Side-chain swaps in a minibinder against a Sphingomonas MPN domain-containing protein

A phenylalanine on a helix of the target, an MPN domain-containing protein from Sphingomonas, sat in the middle of the site covered by this 77-residue minibinder. All structures and binding effects described here are computed predictions, and none was measured.

Target sequence, possibly one domain of the protein: MSVTISSEVLTQLVAAADASLYSEICGLLFGAQGRIEAAAACANVAADPARTFEIDPKALFAAHRRARGGGLAVIGHYHSHPSGLPIPSPRDAAQAMGDGAVWVILGRSTARAWRSVEAGAFVEEAIERTQGPSDNVQRLVGDVS

Starting binder: MSEKVREALRLFLGILERVENDPEYVEGSEEMERDHRRLHRAIAELSKEEAPEAARRVPPDARVIFRLLRRPAEGRR

Predicted structure:
């Protein structure tokens, strides 16, 4: 199976991951099953952002409020591995709950998409690039500077 | 279902309800911050078996949010 994403959005995510040499970046993915229609960067509030990510709960609930107000649904998240591969780590597997969500994992100048199919288990999905309605990554409330 | 799962679900679903229905329940308020801390603690107490069980009981459109609230700290929390 495949997942679609705007080529420009994906390029921006890869560039942001590459610019973060020592820390994981993360954010939310919006759309419908099989379609990533928008992405929003979120602050990584983990105590050890070099090794893991944590999205600010304020950003999570703000995204939920937006979806309930008629916006796109939260269908997944993305994060990066600054020194690793664009594949689920053991820590990622421990966090996976089999919710069917899409995970976009960014490595060095690379991205791969995964779907959480069971607790601890992923299936890779091919990324299909498109010209989408949104061409830019946006920030949510929890990622203000 | 365990009491820990029931408590985490109650806290999470309560926050979702407040977010939709209470205009004074906003980011940065003392009440929302307190609720977030309670929820974070409740989720952190879920075992590896309990967390997926709780997630399955969350409405489908909020499951990603629930999963992302788990703090993937140094293997324990």
């Amino acid at each position: 199976m495949s997942v679609t994403i705007s080529s420009e959005v994906l390029t921006q995510l890869v560039a942001a991951a590459d610019a973060s040499l020592y820390s994981e970046i993360c954010g939310l993915l919006f759309g419908a099953q099989g379609r990533i229609e928008a992405a929003a960067a979120c602050a990584n509030v983990a105590a050890d952002p070099a090794r893991t990510f944590e999205i600010d709960p304020k950003a999570l609930f703000a995204a939920h409020r937006r979806a309930r107000g008629g916006g796109l649904a939260v269908i997944g998240h993305y994060h990066s591995h600054p020194s690793g591969l664009p594949i689920p780590s053991p820590r990622d597997a421990a966090q996976a709950m089999g919710d069917g969500a899409v995970w976009v994992i960014l490595g060095r100048s690379t991205a791969r998409a995964w779907r959480s199919v069971e607790a601890g288990a992923f299936v890779e999905e091919a990324i299909e690039r498109t010209q989408g309605p949104s061409d830019n990554v946006q920030r949510l409330v929890g990622d203000v500077s | 279902m365990s009491e820990k799962v029931r408590e985490a679900l109650r806290l999470f679903l309560g926050i979702l309800e407040r977010v939709e229905n209470d205009p004074e329940y906003v980011e940065g308020s003392e009440e929302m911050e307190r609720d977030h801390r309670r929820l974070h603690r409740a989720i952190a107490e879920l075992s590896k078996e309990e967390a997926p069980e709780a997630a399955r009981r969350v409405p489908p459109d909020a499951r990603v949010i629930f999963r992302l609230l788990r703090r993937p700290a140094e293997g324990r929390r």

That phenylalanine, Phe61, shared its helix with Pro57, Leu60, His64 and the basic Lys58, Arg65 and Arg68. Binder helices 1 and 3 lay against this helix, while helix 5 also reached the target's strands and loops around Phe53, His77 and Met97. Each candidate was made from the running best, initially the starting binder, and compared with it.

1. V26A on the binder: predicted binding went up against the running best. In helix 2, Val26 had made no lasting contact, whereas Ala26 rested against target Arg65. Binder Met32 also gained target Phe61, while binder Tyr25 and Glu27 lost their contacts. The smaller side chain may have let this stretch settle differently. The swap was kept.

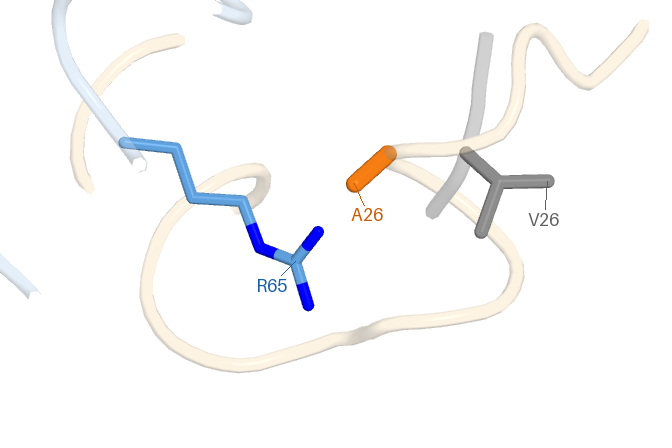
V26A beside target Arg65, with the old side chain gray, the new one orange and target residues blue. Dashes in these pictures mark polar contacts in a single prediction; the text counts only contacts that most of the models share.

2. Following R70L, the binder was predicted to bind about as strongly as before. Arg70, in helix 5, had hydrogen-bonded to target Ala94 and Gln95 and leaned on Met97. Leucine retained only the Met97 contact, which suggests those hydrogen bonds added little net benefit. Arg70 stayed.

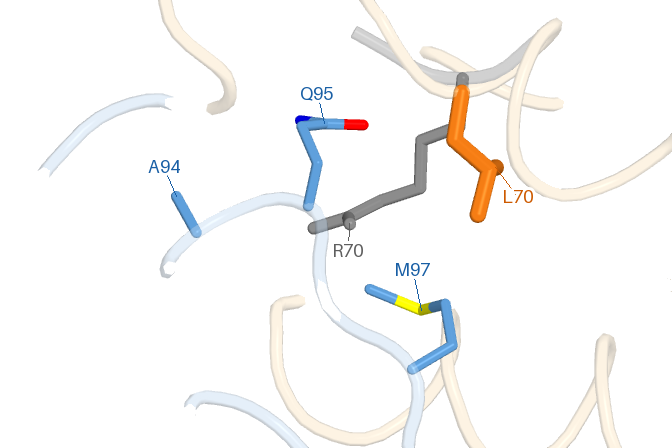
R70L with target Ala94, Gln95 and Met97.

3. For predicted binding, P72Y was beneficial. Pro72 in helix 5 had only grazed target Arg91 and Gln95, but the tyrosine lay against target Val45, Asp56 and Pro57. Binder Arg71 gained packing and a backbone hydrogen bond with target Phe53, and binder His40 reached target Pro57. The broad ring probably helped by covering surface that proline could not. The swap was carried forward.

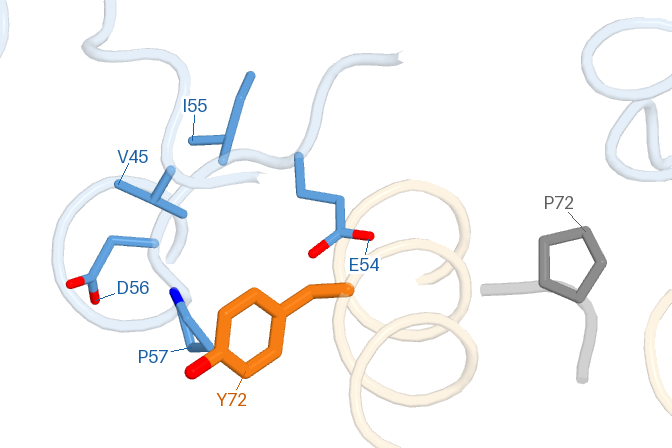
P72Y near target Val45, Asp56 and Pro57, with the old binder laid onto the new pose.

4. With D61E, modelled affinity was neither raised nor lowered. Asp61, in a binder loop, had formed a salt bridge with target Arg68. The longer glutamate kept the charge but only brushed target His64, Arg68 and Val74, so this bridge appeared dispensable. The running best was unchanged.

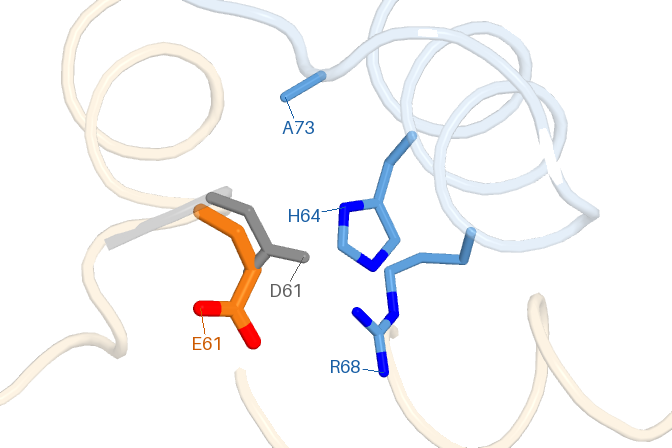
D61E with target His64, Arg68 and Ala73.

5. The E20Y swap seemed to do nothing to predicted binding. Glu20 in helix 1 had touched target His64 and Arg68, with a hydrogen bond to the first and a salt bridge to the second. Tyrosine simply lay against Arg68, and aromatic packing on arginine may have offset the lost polar bonds. Glu20 was retained.

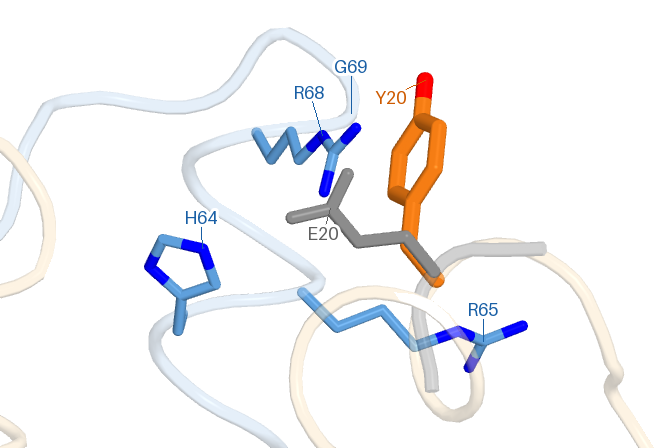
E20Y with target His64, Arg65 and Arg68.

6. Y72D on the binder: computed binding went down against the running best. The ring's contacts with target Val45, Asp56 and Pro57 disappeared, and the aspartate sat close to target Glu54. Lost packing and repulsion between the two carboxylates were both plausible costs. Tyr72 stayed.

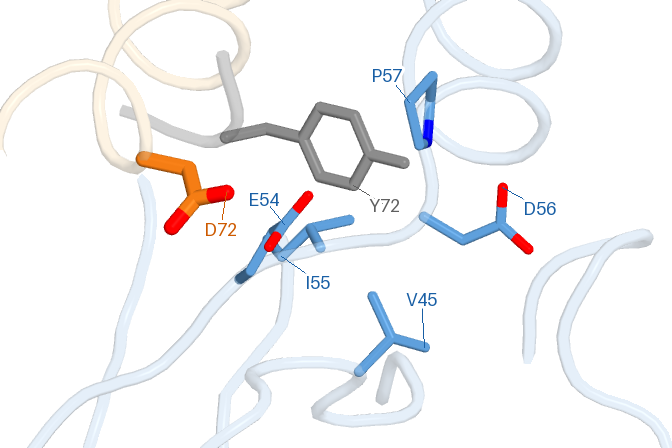
Y72D with target Val45, Glu54, Asp56 and Pro57.

7. Following H36M and I65W together, the binder was predicted to bind more weakly. In helix 3, Met36 kept the histidine's contact with target Phe61 and added Pro57. In helix 5, Ile65 had touched target Leu60 and Val74, but tryptophan held only Leu60, and binder Phe12, Val19 and Glu33 each lost an interaction. The bulky indole may have shifted the fit, although neither swap was tested alone. Both were dropped.

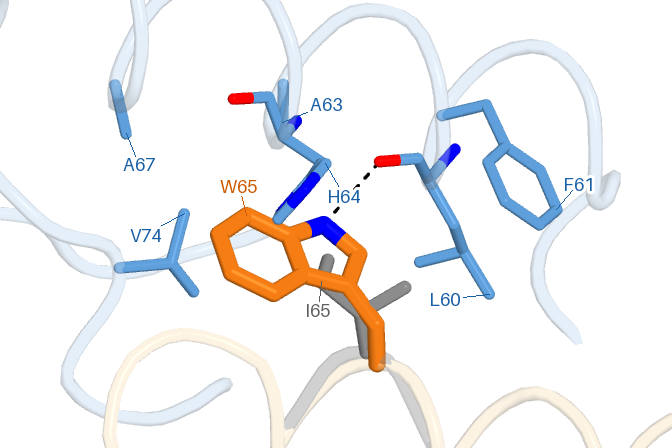
I65W among target Leu60, Phe61, His64 and Val74.

8. For predicted binding, L16D was severely detrimental. Leu16 in helix 1 had covered target Phe61 and His64, while aspartate touched only Phe61. Nearby, binder Val19 lost its backbone hydrogen bond to target Arg65, and binder Glu20 its packing on target Arg68. Stripping water from a carboxylate to set it against an aromatic ring was the likely penalty. Leu16 remained.

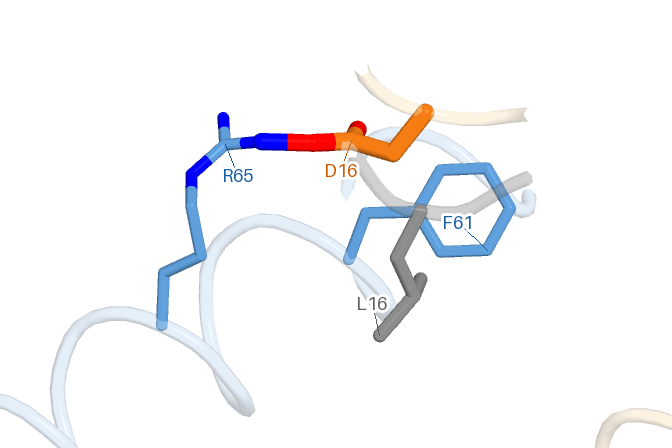
L16D near target Phe61 and Arg65, with the old binder laid onto the new pose.

9. R76N left the expected affinity neither higher nor lower than that of the running best. Arg76, at the end of helix 5, had made a hydrogen bond to the backbone of target Val45 and a salt bridge with Glu54. Asparagine offered just a hydrogen bond to Glu54, which apparently served as well. The swap was not adopted.

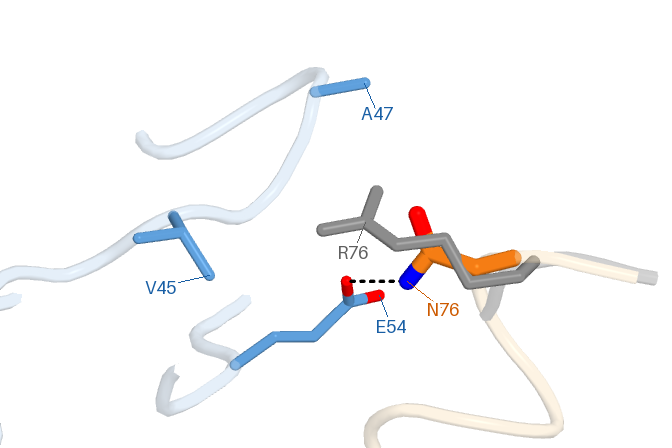
R76N with target Val45, Ala47 and Glu54.

10. The paired V19Y and Y72R swaps seemed to make no difference to modelled binding. In helix 1, Tyr19 preserved the valine's contact with target Phe61 and its backbone hydrogen bond to Arg65, but no longer packed against that arginine. Binder Arg72 gave up target Val45 and Asp56, kept Pro57 and formed a salt bridge with Glu54. Charge pairing may have replaced the ring's packing, or the two swaps may have cancelled out. Neither was kept.

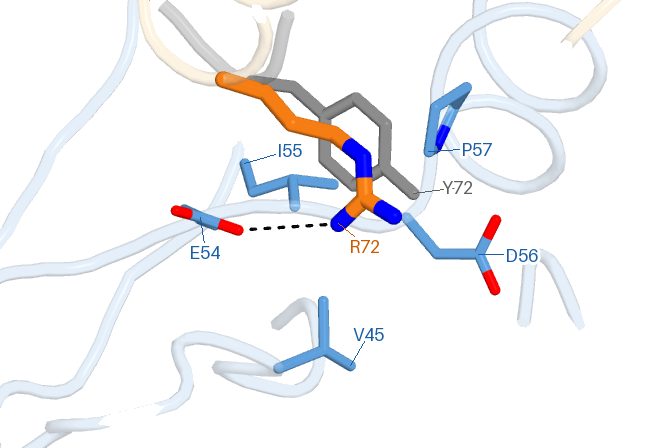
Y72R with target Val45, Glu54, Asp56 and Pro57.

11. E33L with L68D on the binder: predicted binding fell far below the running best. In helix 3, Leu33 lost the glutamate's salt bridge to target Lys58 and found no steady partner. In helix 5, Leu68 had nestled among target Phe53, Leu60 and His77; aspartate lost Phe53, though it hydrogen-bonded to His77. A charge in that largely nonpolar recess was probably costly, but its effect could not be separated from that of the lost bridge. Both swaps were discarded.

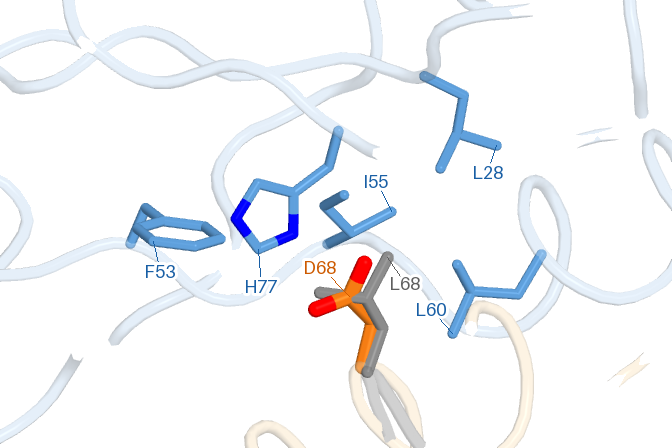
L68D among target Leu28, Phe53, Ile55, Leu60 and His77.

12. Following E74Q, the binder was expected to hold the target about as tightly as before. Glutamate and glutamine at this helix 5 position both hydrogen-bonded to target Gln95, so the charge seemed unnecessary for pairing with a neutral amide. Glu74 stayed.

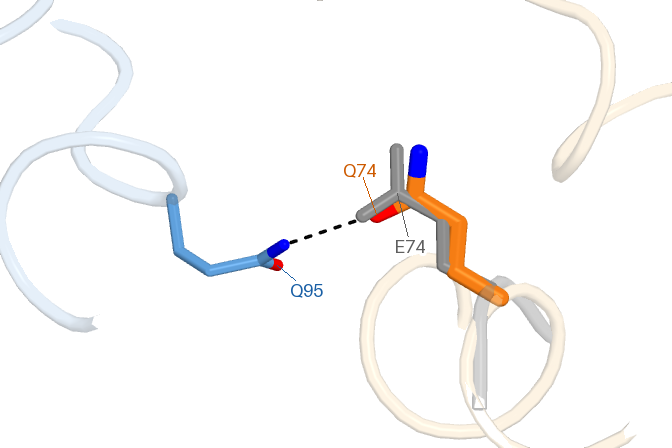
E74Q beside target Gln95.

13. For computed binding, R70Y was neutral. Tyrosine leaned on target Met97, as arginine and leucine had. With such different side chains faring alike, binder position 70 looked tolerant, perhaps because each could offer the methionine some nonpolar surface. The running best stood.

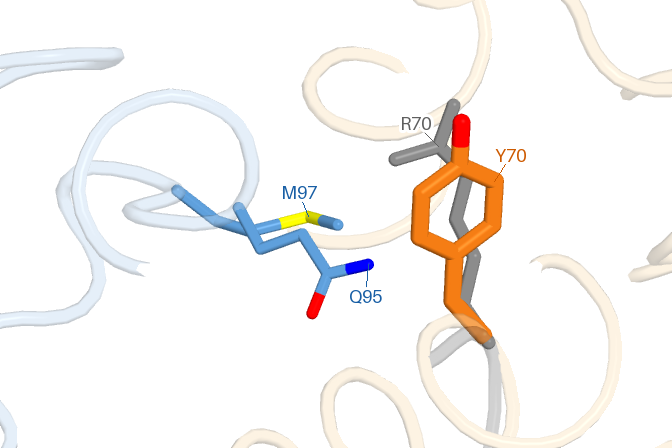
R70Y with target Gln95 and Met97.

14. With F66V, predicted affinity was lowered relative to the running best. Phe66 in helix 5 had reached target Met97, while valine made no stable contact, and binder Leu69 came away from target Phe61. Valine's shorter reach was a likely cause, and its branching near the backbone also suits a helix less well. Phe66 was retained.

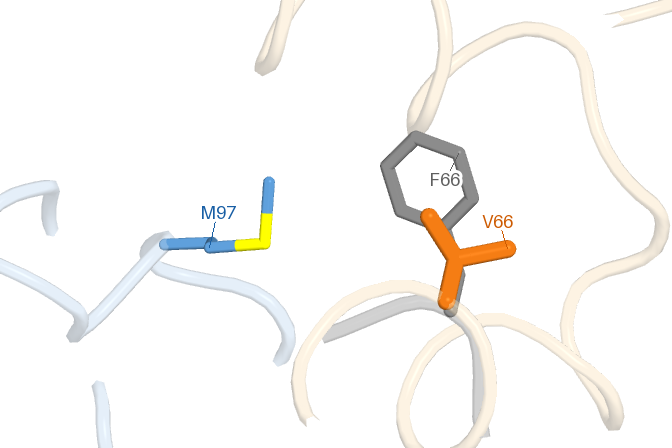
F66V beside target Met97.

15. The H36L swap seemed to leave predicted binding where it was. Leucine kept the histidine's contact with target Phe61 and added Pro57, while binder Met32 and Leu69 gained packing. A few contacts elsewhere were lost, and the contacts did not clearly explain why the added nonpolar coverage brought no gain. The swap was set aside.

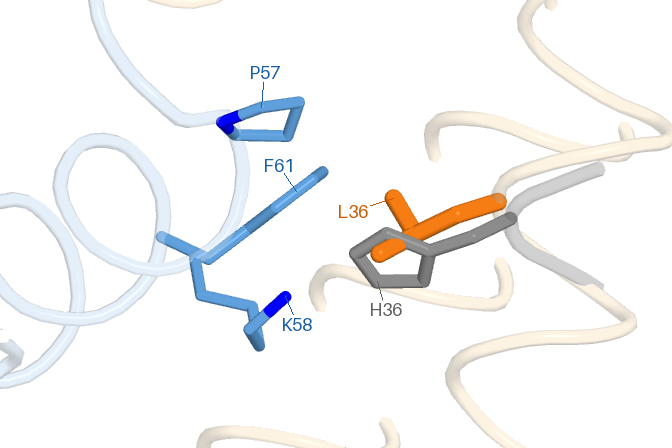
H36L with target Pro57, Lys58 and Phe61.

16. A26N with F66M on the binder: modelled binding dropped sharply against the running best. Ala26 had been lightly touching target Arg65, and binder Phe66 had rested on target Met97. The new candidate could not be placed reliably on the target, so there were no new contacts to interpret. Both positions had been sensitive before, and either swap could have contributed. Neither was carried forward.

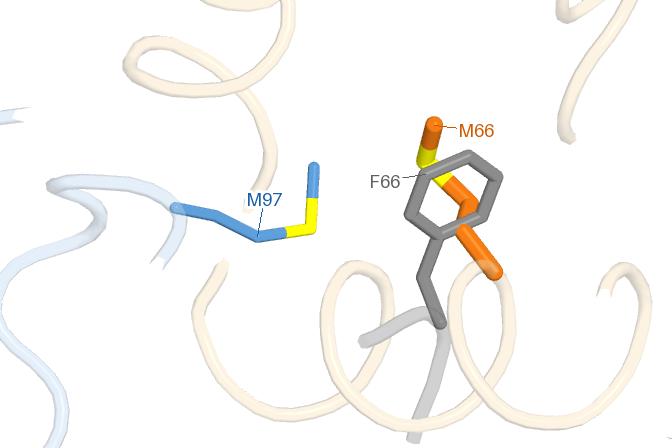
F66M with target Met97.

17. Following H36I and H40L, the binder was predicted to bind more strongly. These histidines, a turn apart on helix 3, had touched target Phe61 and Pro57 respectively. Binder Ile36 now spanned both, and Leu40 sat on the proline. Two aliphatic side chains plausibly matched this nonpolar patch better than polar imidazoles. Since leucine alone at 36 had been neutral, the gain could have come from isoleucine's shape, from Leu40 or from the combination. Both swaps were kept.

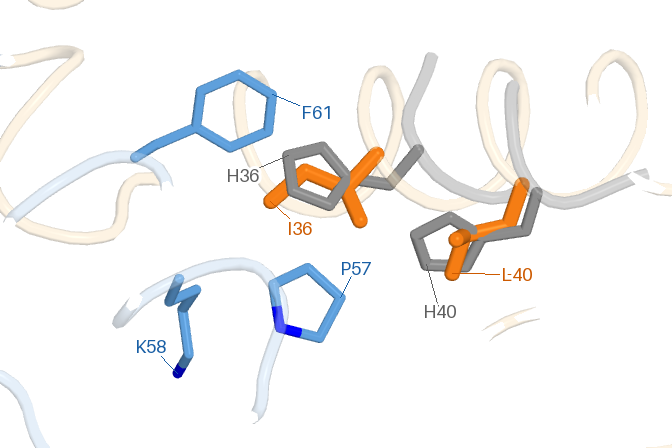
H36I and H40L with target Pro57, Lys58 and Phe61.

18. For predicted binding, I65A was neutral. Ile65 had lain against target Leu60 and Val74, and alanine scarcely reached Leu60. That packing apparently contributed little, which would fit a position that can spare bulk but may lack room for tryptophan. Ile65 stayed.

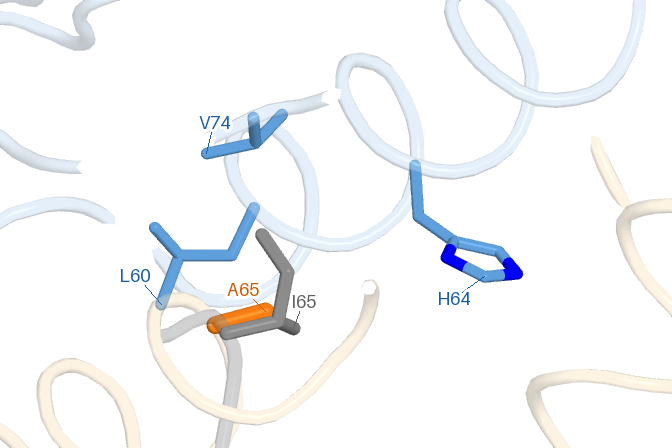
I65A with target Leu60, His64 and Val74.

The best design overall was candidate 17, which carried V26A, H36I, H40L and P72Y. Its predicted binding was far better than that of the starting binder, and its interface was modelled with confidence.

Final binder: MSEKVREALRLFLGILERVENDPEYAEGSEEMERDIRRLLRAIAELSKEEAPEAARRVPPDARVIFRLLRRYAEGRR

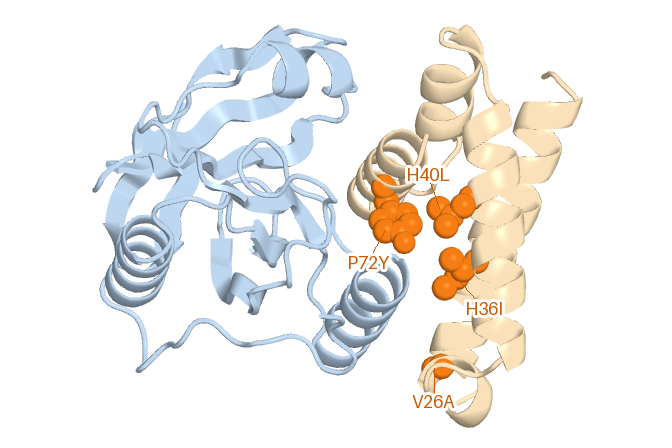
The whole final complex, with the target pale blue, the binder pale orange and the side chains that differ from the start as orange spheres.

For this target, the predictions favored nonpolar cover over Phe61, Pro57 and Leu60. On the binder, that meant leucine at 16, supported by Phe12, Ile15, Met32, Leu39 and Leu69, and the aliphatic pair Ile36 and Leu40. They also favored a small alanine at 26 near target Arg65, and tyrosine at 72 across target Val45, Asp56 and Pro57, with arginine a possible alternative seen only in a paired swap. Phenylalanine was preferred to valine at binder position 66, although its contact with target Met97 did not persist in the final model. Binder Leu68, in the recess by target Phe53, and binder Glu33, opposite target Lys58, were best left alone on the evidence of their joint replacement.

Binder positions 20, 61, 70, 74 and 76 tolerated the swaps tried, and 65 accepted alanine. The predictions argued against aspartate on the nonpolar face at 16 or beside target Glu54 at 72 and, less certainly because they came in pairs, against aspartate at 68, tryptophan at 65, and asparagine at 26 with methionine at 66.